Student: What surface does this minibinder cover on its target, a secreted protein from Hypoxylaceae?

The target is: MLRLSNLKISLLGLSVSLPLAVNAADCFSTEWKFYGNVYDDAWSTRSSLCTNGANGVNCNSDNTFCAVSAGNVVATWEGSNKNDMFAQCWGALNNAINQCVYSNKPGGDYKYNGNTWTITVLAV

The starting binder is: SRTKREAIKAVIAALNKSPKVSASDKLQILYEAIFLAEDDSISPEEILEKVAEELAKYGENFTVDEMFELGDEMN

Backbone model:
Amino acid sequence: MLRLSNLKISLLGLSVSLPLAVNAADCFSTEWKFYGNVYDDAWSTRSSLCTNGANGVNCNSDNTFCAVSAGNVVATWEGSNKNDMFAQCWGALNNAINQCVYSNKPGGDYKYNGNTWTITVLAV
Amino acid sequence: SRTKREAIKAVIAALNKSPKVSASDKLQILYEAIFLAEDDSISPEEILEKVAEELAKYGENFTVDEMFELGDEMN
Repeated sequence: MLRLSNLKISLLGLSVSLPLAVNAADCFSTEWKFYGNVYDDAWSTRSSLCTNGANGVNCNSDNTFCAVSAGNVVATWEGSNKNDMFAQCWGALNNAINQCVYSNKPGGDYKYNGNTWTITVLAV
Repeated sequence: SRTKREAIKAVIAALNKSPKVSASDKLQILYEAIFLAEDDSISPEEILEKVAEELAKYGENFTVDEMFELGDEMN
């Protein structure tokens, strides 16, 4: 049973599908081996930062820096206005995790409108 | 001038270069650095000074400037 017609459909779908990244993450240049729960921990840091940072938890009192960790993964936000963190946090860290952590990079930055979200992985 | 984001990145870079420090001790040092970063009275350089002092107990020796450079080299 040949699957050439199914392969044709798959190739068409792949070639069109990249409009989702309006801004690209800037991945760190070193490749590392990751063990254990690094992917789950990266997603956990996104949920924690984008929920708790929005409420000022895990932030400095000026609300210019927030940081959370899960296992070996740290997510940070840096900016001048907490409202910008709310607007973009979930998308920014989605991009950094998908583009950098899933490419076996030790993290990356996503920058938007004077804000920087960073995902960083401690190698152990 | 340096930021707290850069300091946390520098801590992670230095820990990644610290084979004499156990995995659990690396996490403890990292979590303390994050805790320090939430304190407005503590500068990015002071975070790294405290981390460098702790790493020196394991025989891992870094200056603050070396730690920032290691963090920058991750980009």

Tutor: It covers a set of strands and their neighboring loops. There the target offers hydrophobic side chains, including Phe28, Phe65, Val74 and Leu122, along with the acidic Asp62, Glu78 and Asp109. All structures and binding effects discussed here are computed, not measured. Each variant is compared with the template, the best design so far.

Student: What does L15F/K26M do to the binder?

Tutor: Leu15 rests on target Leu122, which Lys26 only grazes. The pair brings a large predicted loss. No reliable pose emerges, so it is only a guess that phenylalanine is too bulky here.

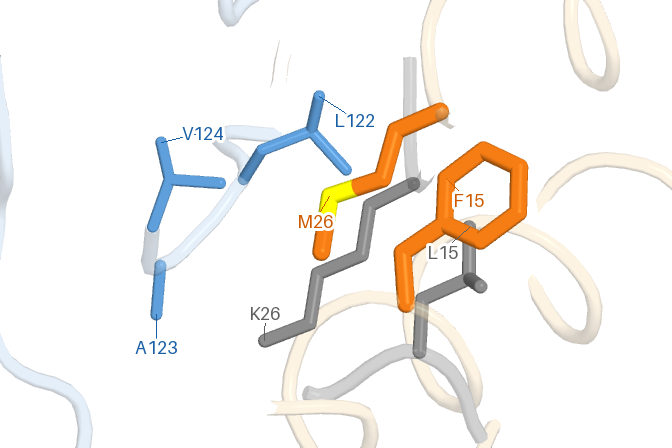
L15F/K26M beside target Leu122, Ala123 and Val124, with old side chains gray, new ones orange and target residues blue. Each close-up shows one of several predicted models, with close polar atoms joined by dashes; only those that persist from model to model count as bonds in the text.

Student: And N16V/N75H?

Tutor: Asn16 touches target Trp32 and hydrogen-bonds to the target backbone at Ala123, while binder Asn75 bonds to target Asp109. These replacements are predicted to destabilize the complex greatly. The pose is uncertain, but valine's inability to form side-chain hydrogen bonds may contribute.

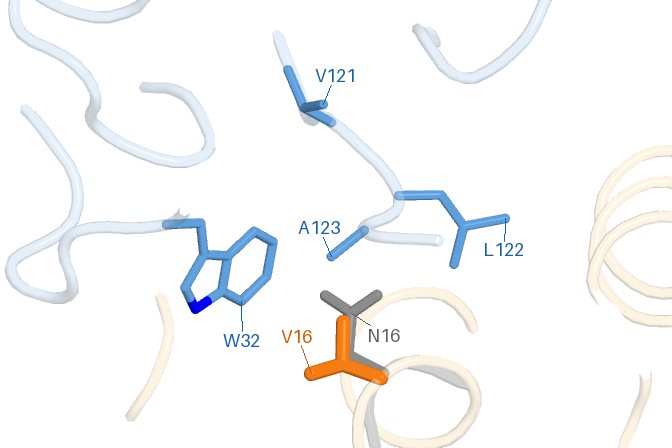
N16V overlaid on the template's pose, near target Trp32 and Ala123.

Student: What about L30I/I34H, in helix 2?

Tutor: Both original residues lie against target Val74. The predicted effect is strongly negative, with no dependable placement of the binder. Polar histidine may suit this greasy patch poorly, though isoleucine's different branching could also matter.

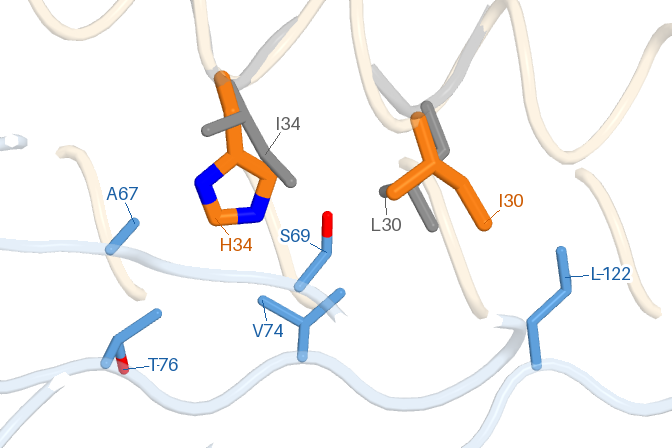
L30I/I34H overlaid on the template's pose, near target Ala67, Val74 and Leu122.

Student: How does K9E/K26S fare?

Tutor: Lys9 leans on target Phe28, and Lys26 sits at the fringe of the interface. This is a predicted loss. Glu9 lands near target Asp109, which loses its salt bridge to binder Arg5, so charge repulsion is a plausible cause. Ser26 stays peripheral.

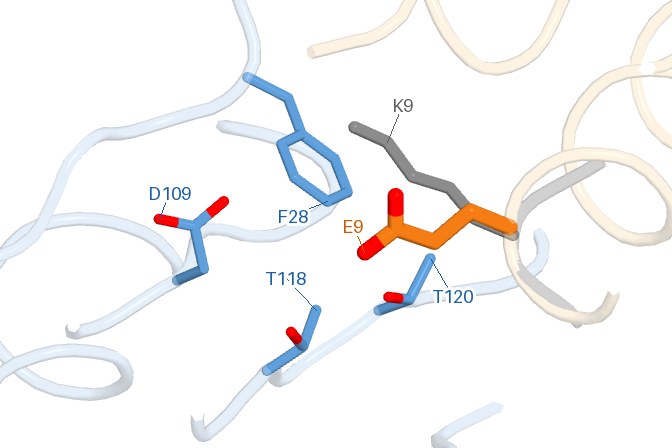
K9E with target Phe28 and Asp109.

Student: What happens with K4P/Y31N?

Tutor: Lys4 contacts target Phe65. Tyr31 lies on target Ser69 and bonds to the target backbone at Gly71. The result is a large predicted gain, and this variant becomes the template. Pro4 keeps the Phe65 contact, and Asn31 hydrogen-bonds to target Ser69. Proline may steady the start of helix 1, and a small amide may suit the serine better than a bulky ring, but their contributions cannot be separated.

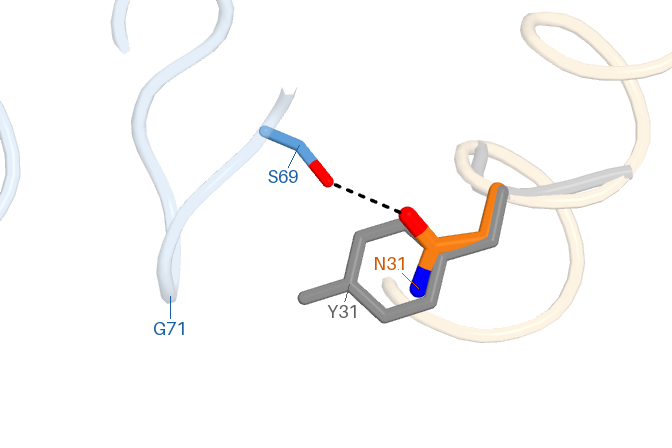
Y31N with target Ser69 and Gly71.

Student: And R5Q/E73R?

Tutor: Arg5 forms salt bridges with target Glu78 and Asp109 and touches target Phe65 and Thr116. Binder Glu73 just brushes target Ser29. The predicted effect is negative. Gln5 hydrogen-bonds to target Thr76, and Arg73 finds no lasting partner. Losing arginine's bridges probably matters, even though binder Lys9 takes over the one to Asp109.

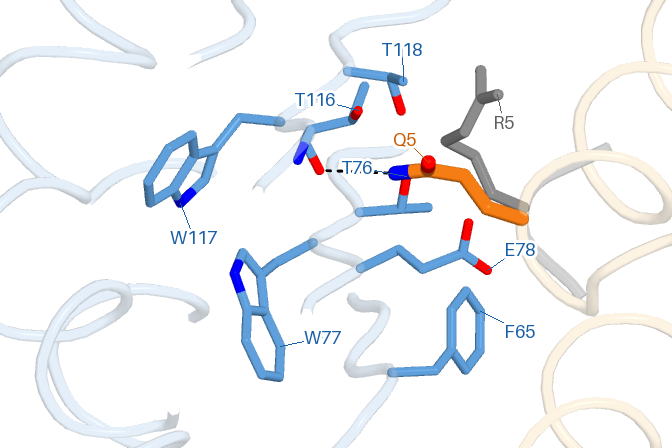
R5Q with target Phe65, Thr76, Glu78 and Thr116.

Student: What comes of K9N/A37M?

Tutor: Lys9 meets target Phe28, and Ala37 meets target Phe65. A large loss is predicted. Asn9 has no stable contact, while Met37 reaches target Cys59, Asn60 and Phe65. Binder Thr3 and Pro4 lose contacts, suggesting that methionine may crowd the binder's N-terminus away.

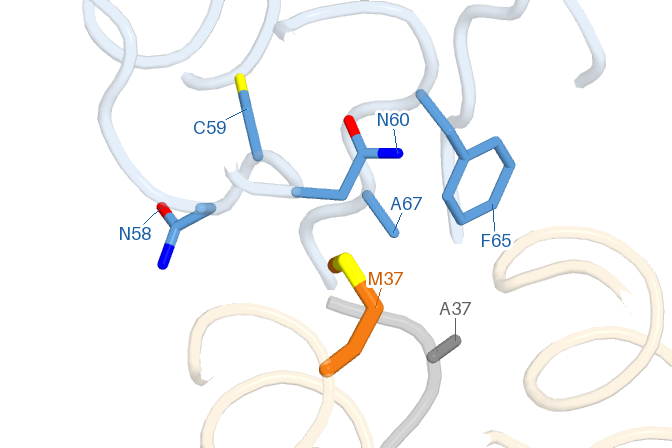
A37M with target Cys59, Asn60 and Phe65.

Student: How about R5K/M74S?

Tutor: Arg5 bridges the two target acids, while Met74 rests on target Phe28 and pairs backbone to backbone with target Ser29. This variant is predicted to destabilize the complex severely, leaving no trustworthy pose. Lysine keeps the charge, so arginine's shape, methionine's packing or both may be missed.

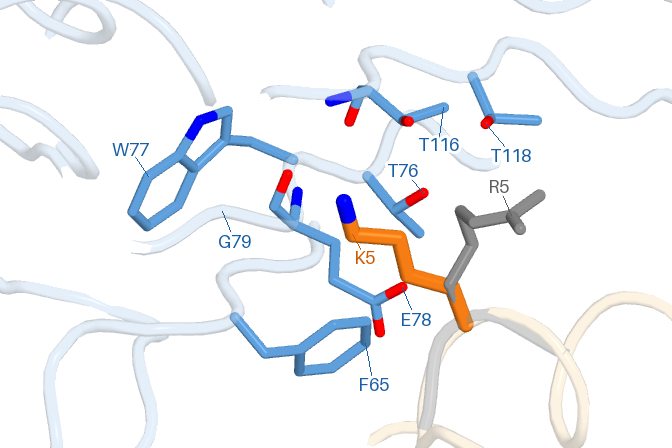
R5K overlaid on the template's pose, near target Phe65, Glu78 and Thr116.

Student: And P4R/R5S?

Tutor: Both original residues touch target Phe65, and Arg5 also holds its salt bridges. Predicted binding is essentially unchanged, so the template stays. Arg4 lies on Phe65, and both new residues hydrogen-bond to target Glu78, Arg4 through its backbone. The neighboring arginine may compensate by keeping positive charge nearby.

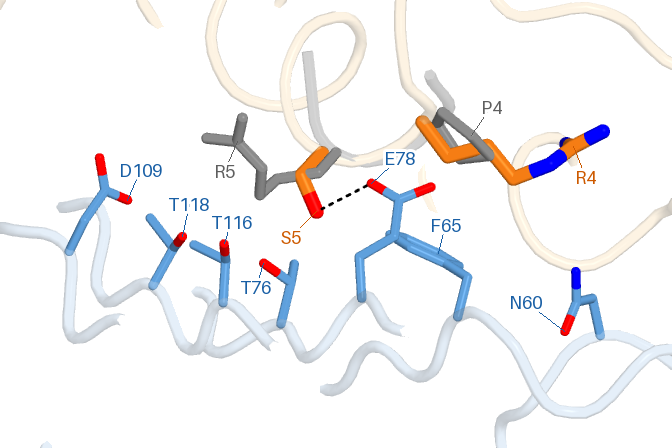
P4R/R5S with target Phe65, Glu78 and Asp109.

Student: What does N16H/E38Q do?

Tutor: Asn16 engages target Trp32 and Ala123, and Glu38 lies against target Asn58 and Cys59. The predicted effect is neutral, and neither replacement is kept. His16 preserves asparagine's contacts, including the hydrogen bond, while Gln38 bonds to the target backbone at Asn58 and Ala67. Both seem to be adequate substitutes.

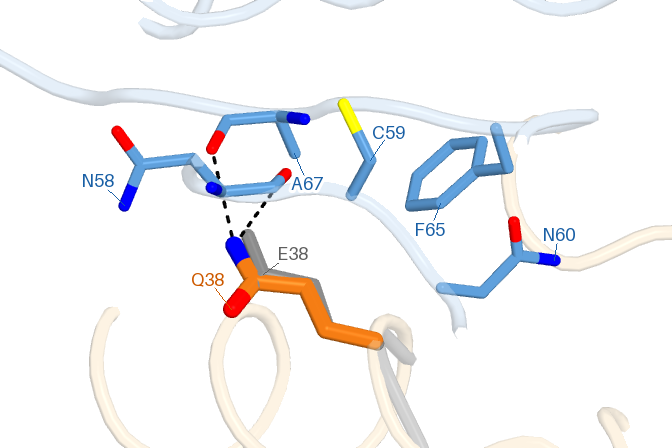
E38Q with target Asn58, Cys59 and Ala67.

Student: What about R5Q/N16K?

Tutor: Arg5 pairs with the target's acids, and Asn16 with its Ala123 backbone. Here the predicted loss is large. Gln5 again lacks salt bridges, and Lys16 trades target Trp32 and Ala123 for Val121 and Leu122. Since R5Q/E73R costs less, the change at position 16 probably adds to the damage.

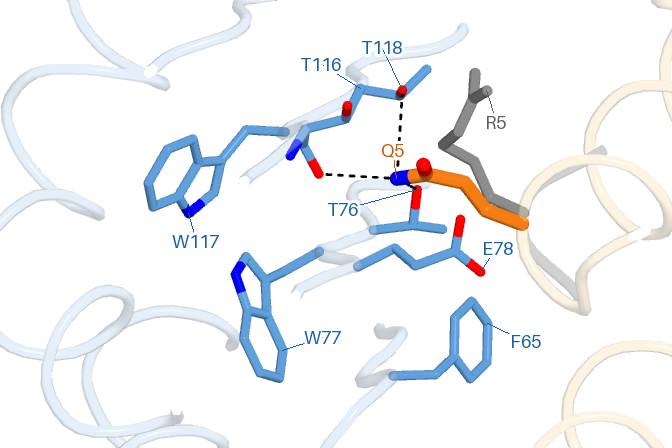
R5Q with target Thr76, Glu78, Thr116 and Thr118.

Student: And L27A/I34V?

Tutor: Leu27 touches target Asn72, and Ile34 touches target Ala67 and Val74. The pair is predicted to destabilize the complex. Val34 keeps those partners, but Ala27 hardly reaches the target, and binder Arg5 and Asn75 lose some contacts. Smaller side chains may seat helix 2 less snugly.

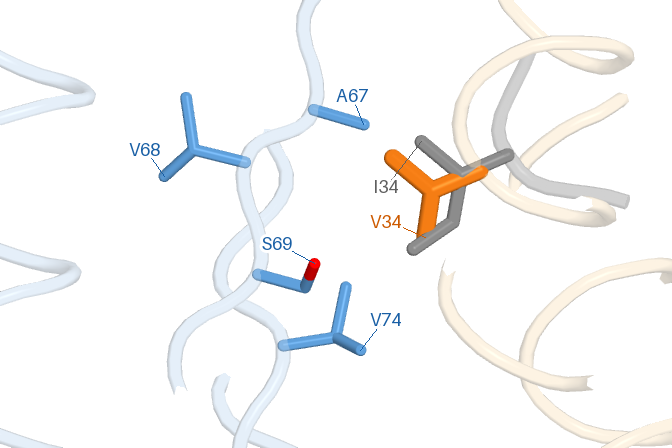
I34V with target Ala67, Val68 and Val74.

Student: How does K9H/N31K turn out?

Tutor: Lys9 lies on target Phe28, and Asn31 bonds to target Ser69. The predicted effect is strongly negative. Without a credible pose, contacts cannot tell us which replacement is responsible.

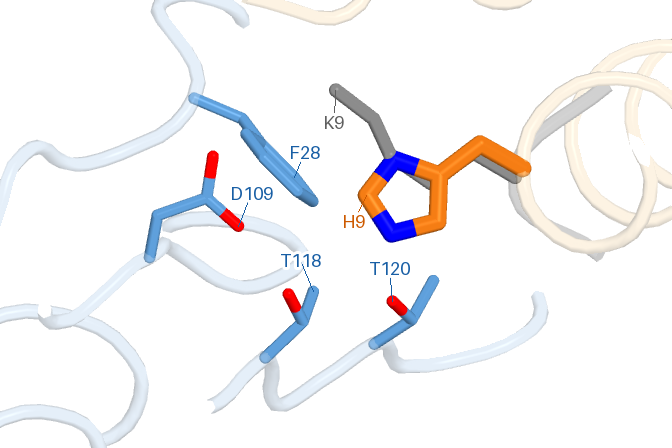
K9H with target Phe28 and Asp109.

Student: What happens with E38L/E53A?

Tutor: Glu38 sits against target Asn58 and Cys59, while Glu53, in helix 3, has no regular target contact. This variant is predicted to stabilize the complex and becomes the template. Leu38 keeps both neighbors and adds target Phe65, and Ala53 stays off the interface. Hydrophobic packing on the ring is a likely reason, although removing negative charge may also help against this acidic surface.

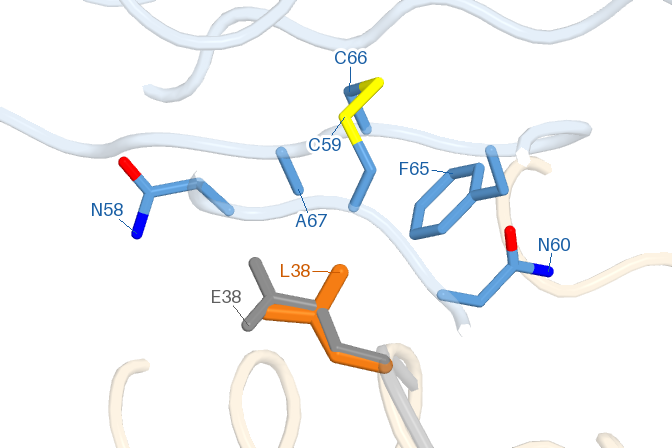
E38L with target Asn58, Cys59 and Phe65.

Student: And I8R/D40A?

Tutor: Ile8 skims target Phe65 and Val74. Asp40, in a binder loop, hydrogen-bonds to target Asn60, Ser61 and the Asp62 backbone, despite the nearby like charge. A large predicted loss follows, with the pose unresolved. Alanine cannot make those side-chain bonds, and arginine may bring charge into a hydrophobic spot.

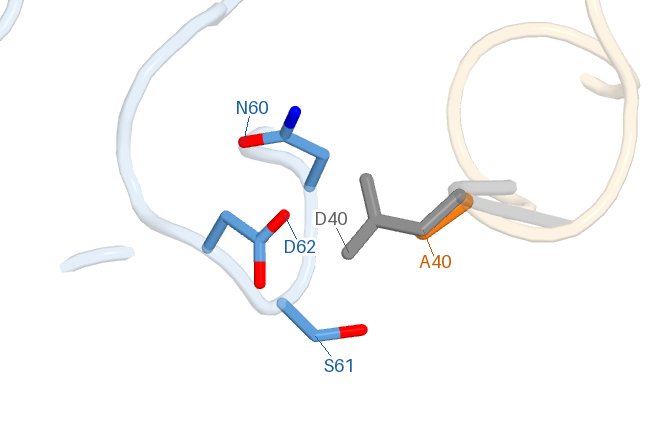
D40A overlaid on the template's pose, near target Asn60, Ser61 and Asp62.

Student: What does R5E/L30I do?

Tutor: Arg5 bridges target Glu78 and Asp109, and Leu30 covers target Val74. The predicted effect is negative. Glu5 sits close to target Glu78 and probably repels it. Ile30 also shifts to target Leu122, and binder Asn75 loses contacts, so charge may not be the whole explanation.

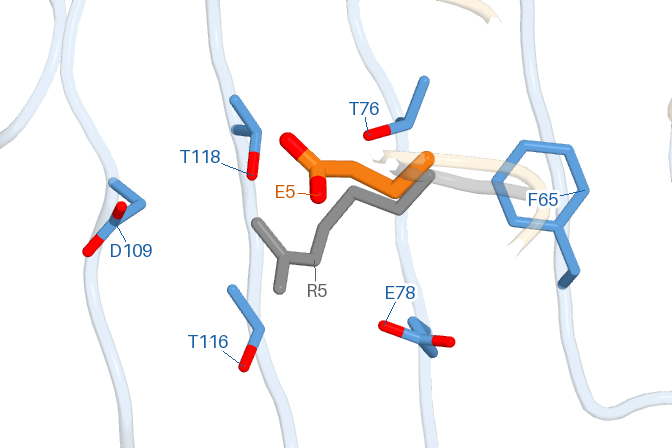
R5E with target Glu78 and Asp109.

Student: How about R5M/N75I?

Tutor: Arg5 has its salt bridges, and Asn75 touches target Phe28 and bonds to target Ser29 and Asp109. The outcome is a predicted loss. Met5 spreads over target Phe65, Thr76, Trp77, Glu78 and Thr116, while Ile75 retains only Phe28. Packing apparently fails to repay the lost polar interactions.

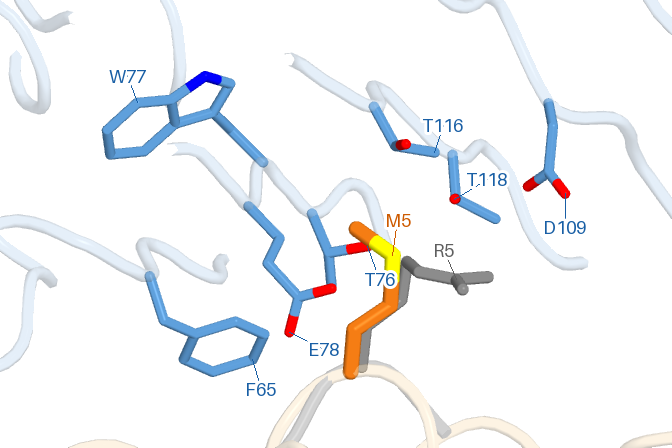
R5M with target Phe65, Thr76, Trp77 and Glu78.

Student: And R5M/L27M?

Tutor: Arg5 holds the same acids, and in this template Leu27 rests on target Leu122. These replacements are predicted to destabilize the complex. Met5 packs as before, and Met27 moves to target Gly71 and Asn72. Both R5M variants lack arginine's salt bridges, which suggests a shared cause.

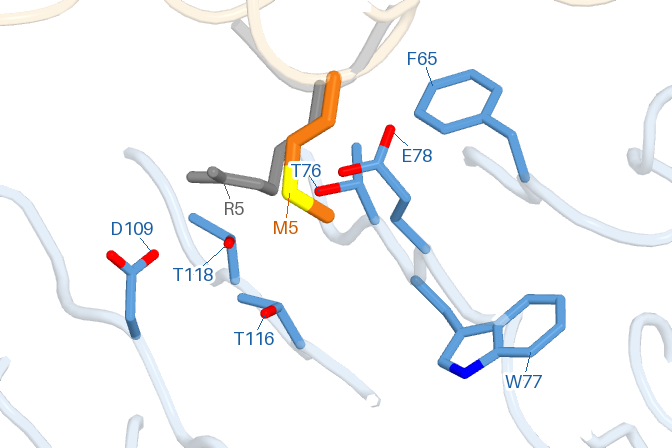
R5M with target Glu78, Asp109 and Thr116.

Student: Which design comes out best overall?

Tutor: The one carrying K4P/Y31N/E38L/E53A, with a large predicted gain over the start and a confidently modelled interface.

Its sequence is: SRTPREAIKAVIAALNKSPKVSASDKLQILNEAIFLALDDSISPEEILEKVAAELAKYGENFTVDEMFELGDEMN

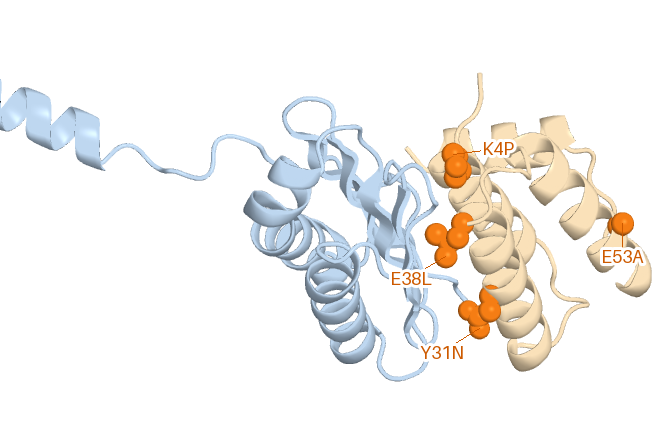
The final complex, with the target pale blue, the binder pale orange and side chains that differ from the start as orange spheres.

Student: So what does this target want from a binder?

Tutor: The replacements come in pairs, so lessons about single positions are inferences. The predictions favor a hydrophobic center, with binder Ile12, Leu15, Leu27, Leu30 and Ile34 over target Val74 and Leu122. Around target Phe65, they favor proline at binder position 4, a small residue at 37 and leucine at 38. Binder Lys9 and Met74 cover target Phe28.

At the edges, they favor arginine near the target's Glu78 and Asp109, at binder position 5, though Arg4 with Ser5 does about as well. They also favor hydrogen-bonding side chains: asparagine or histidine at 16 for the target's Ala123 backbone, Asn31 for target Ser69, and Asp40 for the target loop around Ser61.

The predictions argue against acids at binder positions 5 and 9, against removing Arg5 with no arginine next door, and against shrinking the central side chains or putting polar ones among them.